Nanobody mutants against a helix-turn-helix transcriptional regulator

The target was a helix-turn-helix transcriptional regulator from a Saprospiraceae bacterium.

Target sequence: MNLDTISTREKQVLYLLANEYRTDEIADKLFISPHTVISHRRHLLEKLNVRNTAGMVRVAFECGLLRIPVFARDPYS

Starting nanobody, numbered sequentially: QVQLVESGGGVVQPGRSLRLSCAASGSISGIVSMGWYRQAPGKQRELVASIAVDDGKTNYADSVKGRFTISRDNSKNTMYLQMNSLKPEDTAVYYCYAFQILDLTPVSGNARDYWGQGTQVTVSS

Computed backbone of the complex, before any changes:
């Protein structure tokens, strides 16, 4: 896993994917092409060694690229 | 909260120039992109120009390429739109826009859109 090579733009794309943004929405918000968003997503899959967005989000939480909200509570605790 | 304040609009003759400014204030940390939109009477709001905060990459609508230039002064948190060779079809309300990602917590509300109140640009003889 090569976390030091994840660019600022890739982190922004990762964050937006985790917030359920679609490729076209990410492109619109970051003012980049949908092709560029897809390329960033592909690079994230490779760098995090995962197969899809669900794996990407899981690993991002495990390695600290994404954080669990402080106010979130386990509903079963 | 981010506040966006536009200035520089007005009435000008065709072929003249105007420079719009958009000052960003408040909790501006995490703004990742900014842009100018415009809305002419009876038309949908359209993107005119945009700038990425990270690397300064710019994009322009085809209708304004070569005439308009977007820029940003990082030290003042101010974005500019230089509008040269203005045409009557450039007449519109121009809105400043910013997109903010507050932090790495993936919850609703940590990615936010901000809009200015708009400034009128009128190009007429």
């Amino acid at each position: 896993m090569n976390l030091d090579t994840i660019s600022t733009r890739e982190k922004q794309v990762l964050y937006l994917l985790a917030n359920e943004y679609r490729t076209d929405e990410i492109a619109d918000k970051l003012f980049i092409s949908p092709h560029t968003v897809i390329s960033h997503r592909r690079h994230l899959l490779e760098k995090l060694n995962v197969r899809n967005t669900a794996g990407m989000v899981r690993v991002a939480f495990e390695c600290g690229l994404l954080r669990i909200p402080v106010f979130a509570r386990d509903p079963y605790s | 909260q981010v506040q966006l304040v536009e200035s520089g609009g007005g009435v000008v003759q065709p072929g003249r120039s105007l420079r719009l400014s958009c000052a960003a204030s408040g909790s501006i940390s995490g703004i990742v992109s900014m842009g100018w939109y415009r809305q002419a009477p009876g038309k949908q709001r359209e993107l005119v120009a945009s700038i990425a905060v990270d690397d300064g990459k710019t994009n322009y609508a085809d209708s304004v390429k070569g005439r308009f230039t977007i820029s940003r002064d990082n030290s003042k948190n101010t974005m500019y739109l230089q509008m040269n060779s203005l045409k009557p079809e450039d007449t519109a309300v121009y809105y400043c826009y910013a997109f903010q990602i507050l932090d790495l917590t993936p919850v609703s509300g940590n990615a936010r859109d901000y809009w200015g109140q708009g400034t009128q640009v009128t190009v007429s003889s």

All structures and binding outcomes here were computed, not measured.

The first mutant was I28V+T105G. The binder's Ile28, in CDR1, had no steady contact, while Thr105, in CDR3, rested against the target's Pro69. On this prediction, the pair would make binding stronger, and it became the parent sequence. Gly105 took over from the binder's Leu104 a backbone hydrogen bond with the target's Arg67, and Val28 made no lasting contact. Removing the branched threonine may have let the loop settle, though neither replacement was tested alone.

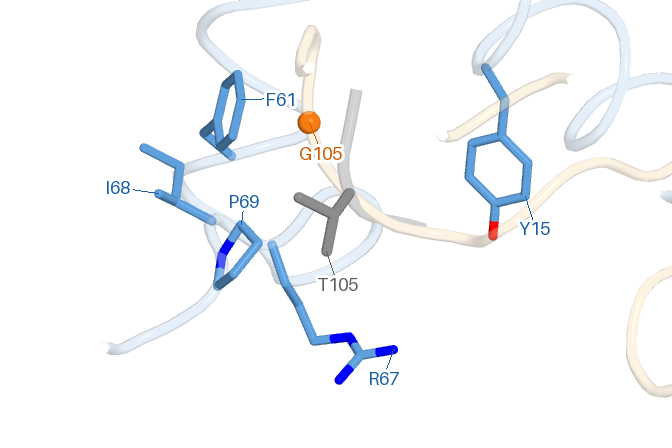
T105G is shown with the old side chain gray, the new residue orange, and target residues including Arg67 and Pro69 blue. In every panel, a dashed line is a polar contact in that particular model; the text follows the consensus of the predictions, so the two can differ.

P106V replaced a CDR3 proline that lay against the target's Phe61. Once it was introduced, the nanobody became a tighter predicted binder, and the replacement was kept. Val106 packed against the target's Arg67 and Pro69, and the binder's Leu104 now reached the target's helical Lys11, Gln12 and Tyr15. Releasing proline's backbone constraint probably allowed this fit.

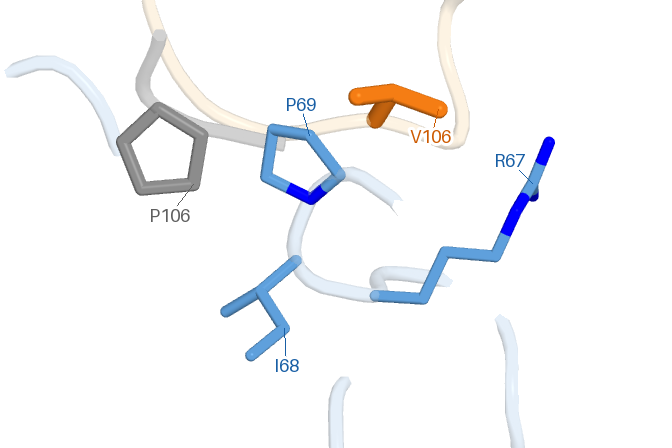
P106V is shown near target Arg67, Ile68 and Pro69, with the old binder laid onto the new pose.

S33P changed a CDR1 serine that hydrogen-bonded to the backbone of the target's Lys29 and touched Phe31. The result was a far looser predicted binder than the parent sequence. Pro33 contacted the target's Leu30 and Phe31 but lost the hydrogen bond, a likely cost of having neither a hydroxyl nor a backbone NH.

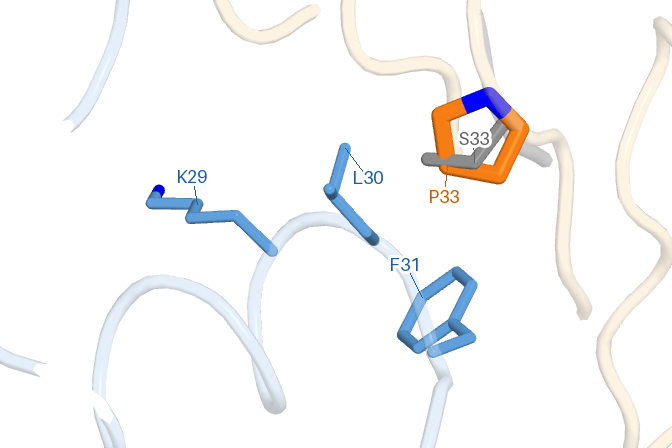
S33P is shown beside target Lys29, Leu30 and Phe31.

G105K added a side chain to the glycine bonded to the target's Arg67 backbone. It left the modelled interaction about as strong, so the parent sequence stayed. Lys105 kept the bond and touched the target's Leu65, but brought positive charge near Arg67. These effects may have cancelled.

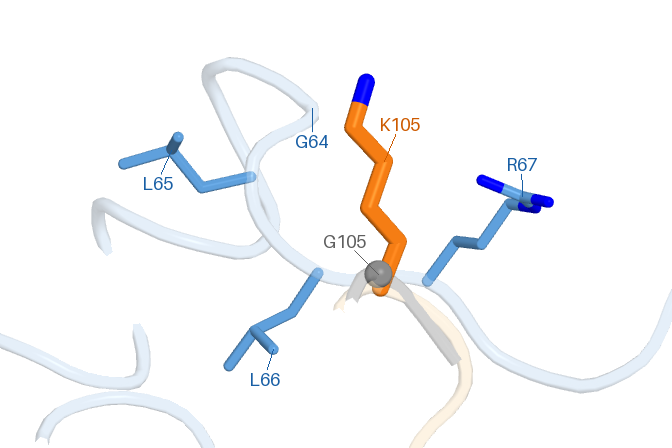
G105K is shown near target Leu65, Leu66 and Arg67.

Y97E+G109S altered two CDR3 residues: Tyr97 packed on the target's Phe31, and Gly109 grazed its Tyr15. On this prediction, binding would be little different, and the pair was not kept. Glu97 formed a salt bridge with the target's Lys29, while Ser109 had no steady contact. The pose shifted, gaining some contacts with the target's Phe31 but losing others and the hydrogen bond from the binder's Ser33, apparently an even trade.

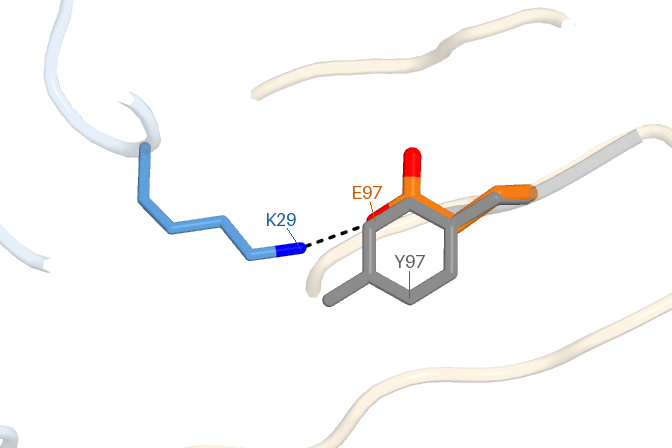
Y97E is shown near target Lys29, with the old binder laid onto the new pose.

G35K+D113L replaced a CDR1 glycine that brushed the target's Phe31 and a CDR3 aspartate salt-bridged to its Lys29. With both introduced, the nanobody became a far weaker predicted binder. No reliable pose emerged, so crowding by lysine and loss of the charge pair remained only possible causes.

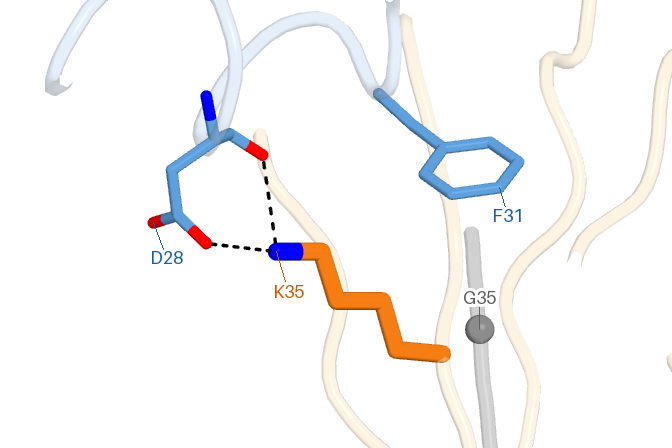
G35K is shown with target Asp28 and Phe31.

In F99Y+D103E, both in CDR3, the original Phe99 sat against the target's Leu16, Lys29 and Leu30, and Asp103 paired with its Arg67. The mutant was a much looser predicted binder than the parent sequence. Glu103 preserved the salt bridge, whereas Tyr99 lost the target's Leu30. A hydroxyl may suit this greasy patch poorly, although the longer acid could also have contributed.

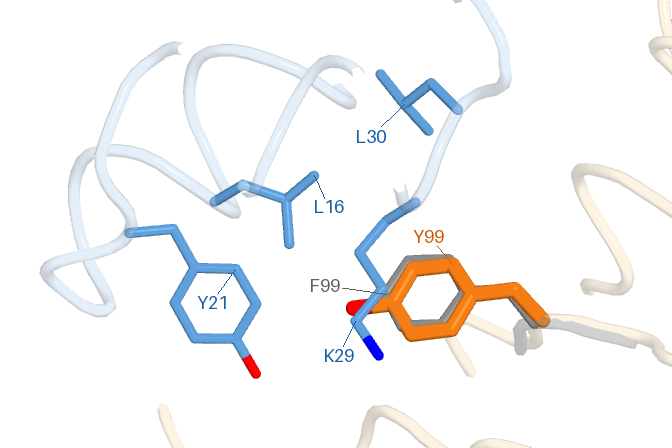
F99Y is shown among target Leu16, Tyr21, Lys29 and Leu30.

S33R+V107G changed the serine bonded to the target's Lys29 and a CDR3 valine that packed on the target's Phe61 and Ile68 and shared a backbone bond with Arg67. The pair greatly weakened the modelled interaction. Arg33 retained the hydrogen bond, but Gly107 only skimmed the target's Asn19, and the binder's Tyr97 and Leu104 lost contacts. Either removal of a hydrophobic anchor or arginine's bulk could have been responsible.

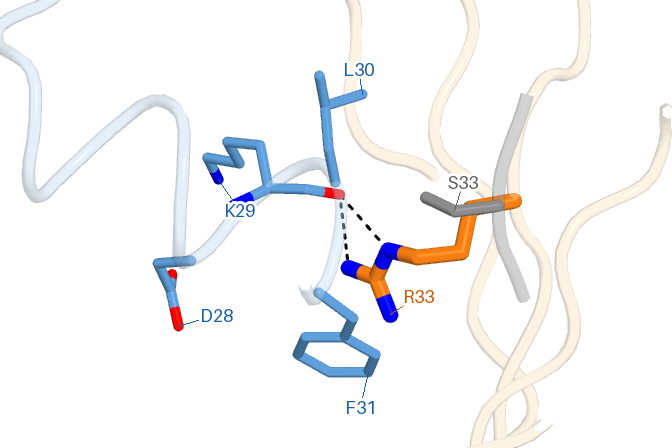
S33R is shown beside target Asp28, Lys29, Leu30 and Phe31.

N59V+S108L replaced Asn59 in CDR2, hydrogen-bonded to the target's Phe31 backbone, and Ser108 in CDR3, whose backbone bonded to the target's Asn19. On this prediction, binding would be weaker. Leu108 kept its bond, but Val59, lacking an amide side chain, made only glancing contact, the likelier source of the loss.

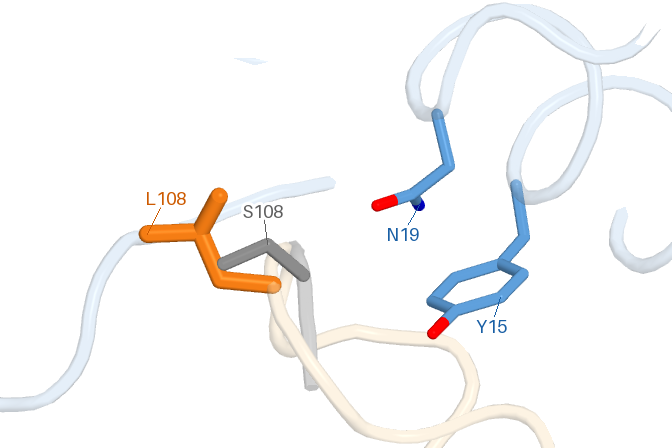
S108L is shown near target Tyr15 and Asn19.

F99N alone removed the binder's ring from the target's Leu16, Lys29 and Leu30. The nanobody became a far weaker predicted binder, with no dependable pose. A small polar amide presumably could not cover the leucines as phenylalanine had.

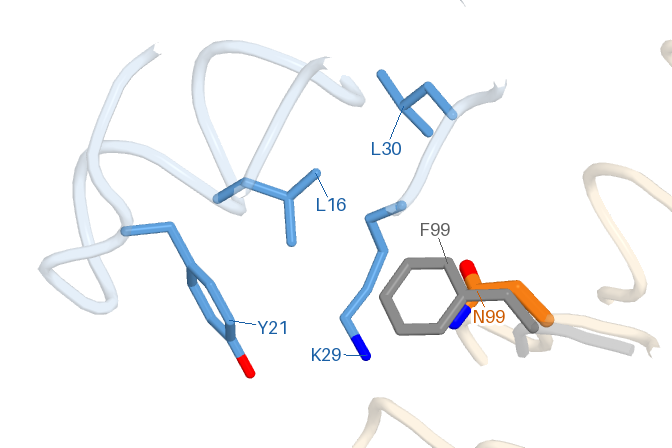
F99N is shown among target Leu16, Tyr21, Lys29 and Leu30.

S108D revisited the serine bonded to the target's Asn19. The mutant was predicted to bind about as tightly as the parent sequence and was not kept. Asp108 exchanged that bond for contact with the target's Pro69, suggesting a tolerant position.

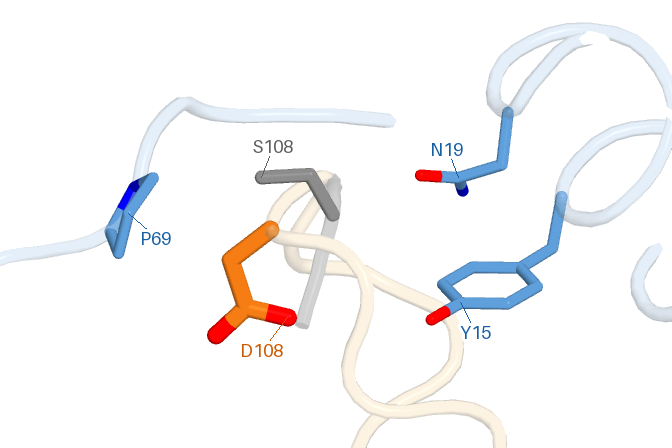
S108D is shown with target Tyr15, Asn19 and Pro69.

S33G+D103A trimmed the binder's partners for the target's Lys29 backbone and Arg67 side chain. Together they weakened the modelled interaction. The hydrogen bond and salt bridge both vanished, and the binder's Phe99 slipped off the target's Leu30. Any of these losses could have mattered.

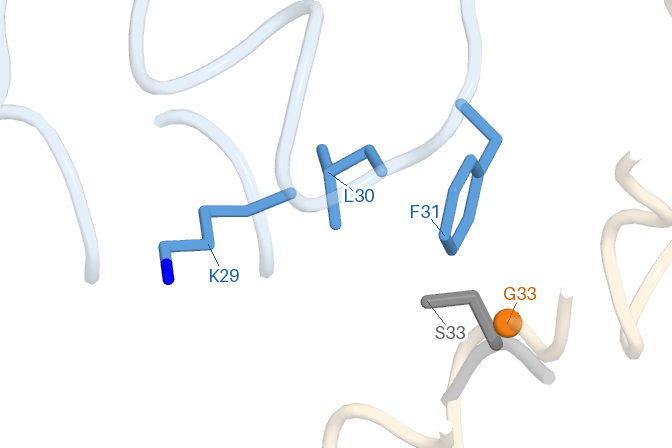
S33G is shown beside target Lys29, Leu30 and Phe31.

V32G+Y97P replaced a CDR1 valine resting on the target's Gln12 and the tyrosine against its Phe31. On this prediction, binding would be much weaker. The pose was too uncertain to interpret, but two packing side chains were gone, and proline might have distorted the strand leading into CDR3.

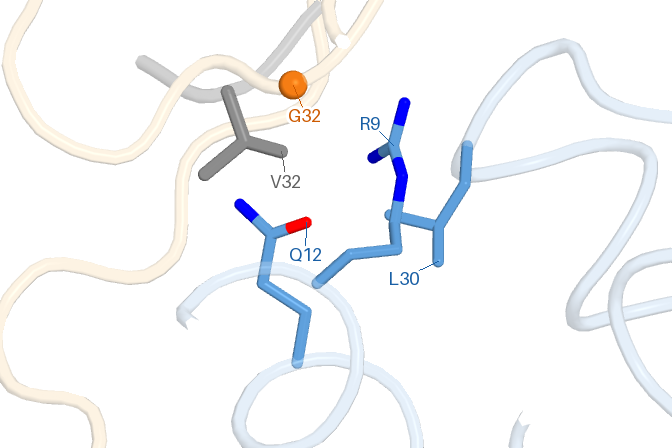
V32G is shown near target Arg9, Gln12 and Leu30.

V106M lengthened the residue lying on the target's Arg67 and Pro69. The nanobody became neither a tighter nor a weaker predicted binder, and valine stayed. Met106 also reached the target's Ile68, while the binder's Asn110 left the target's Tyr15. The site seemed to accept either hydrophobic side chain.

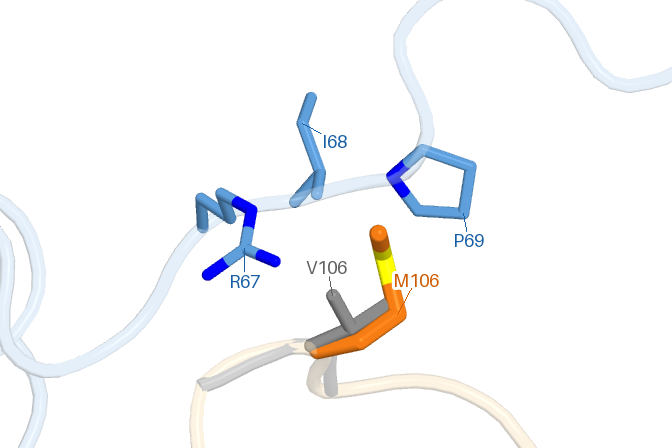
V106M is shown against target Arg67, Ile68 and Pro69.

L102P+S108N changed a CDR3 leucine with no steady contact and the serine bonded to the target's Asn19. This mutant was a tighter predicted binder and became the parent sequence. Asn108 kept the backbone bond, the binder's Gly109 added another to the same residue, and its Val107 touched the target's Leu66. Pro102 made no lasting contact but may have stiffened the loop; the two effects could not be separated.

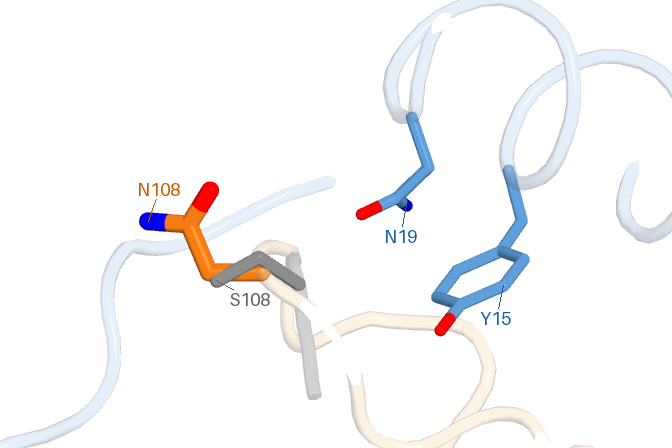
S108N is shown near target Tyr15 and Asn19.

V32F enlarged the valine against the target's Gln12. It weakened the modelled interaction and was dropped. Phe32 still touched that glutamine, and the binder's Asn110 gained a hydrogen bond to the target's Tyr15, so the contacts did not explain the decline.

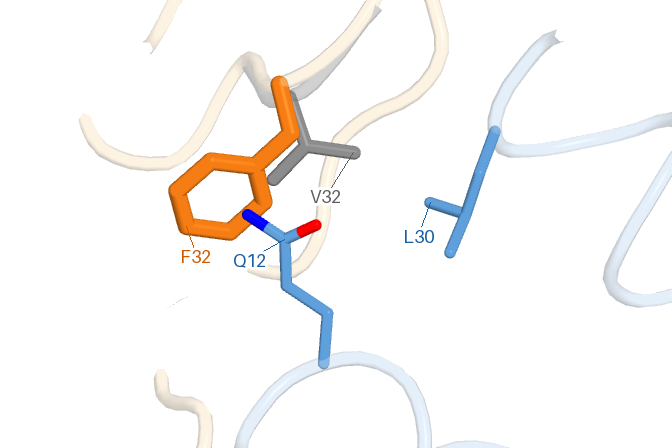
V32F is shown beside target Gln12 and Leu30.

The best design carried I28V+L102P+T105G+P106V+S108N. It was predicted to bind far better than the starting nanobody, with moderate confidence in its interface.

Final sequence: QVQLVESGGGVVQPGRSLRLSCAASGSVSGIVSMGWYRQAPGKQRELVASIAVDDGKTNYADSVKGRFTISRDNSKNTMYLQMNSLKPEDTAVYYCYAFQIPDLGVVNGNARDYWGQGTQVTVSS

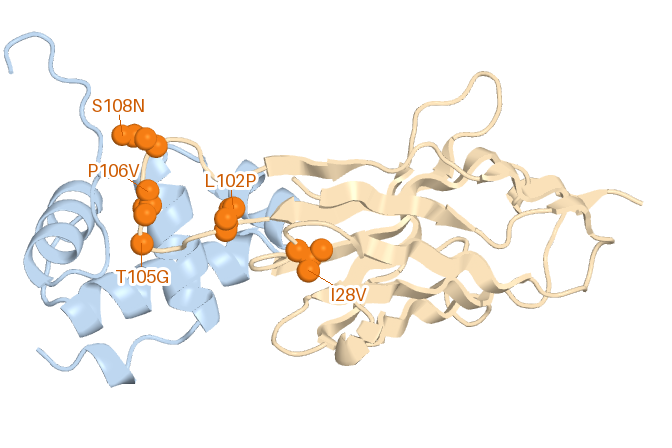
The final complex is shown with the target pale blue, the binder pale orange, and side chains that differ from the start as orange spheres.

The predictions favored a binder with phenylalanine at 99 over the target's Leu16 and Leu30, and a small hydrogen-bonding serine at 33 beside the target's Lys29. The target's Phe31 was held by the binder's Tyr37, Leu47, Ser50, Asn59 and Tyr97, while acids at binder positions 103 and 113 met the target's Arg67 and Lys29. Several of these were changed only in pairs, so their individual worth remained uncertain.

The favored CDR3 placed hydrophobic side chains at 104, 106 and 107 and offered backbone hydrogen bonds to the target's Tyr15, Asn19 and Arg67, with some latitude at binder positions 105 and 108. The predictions argued against proline at 33 or 106, a small polar residue at 99, a bulky ring at 32, and replacements that gave up hydrogen bonds or salt bridges without compensation.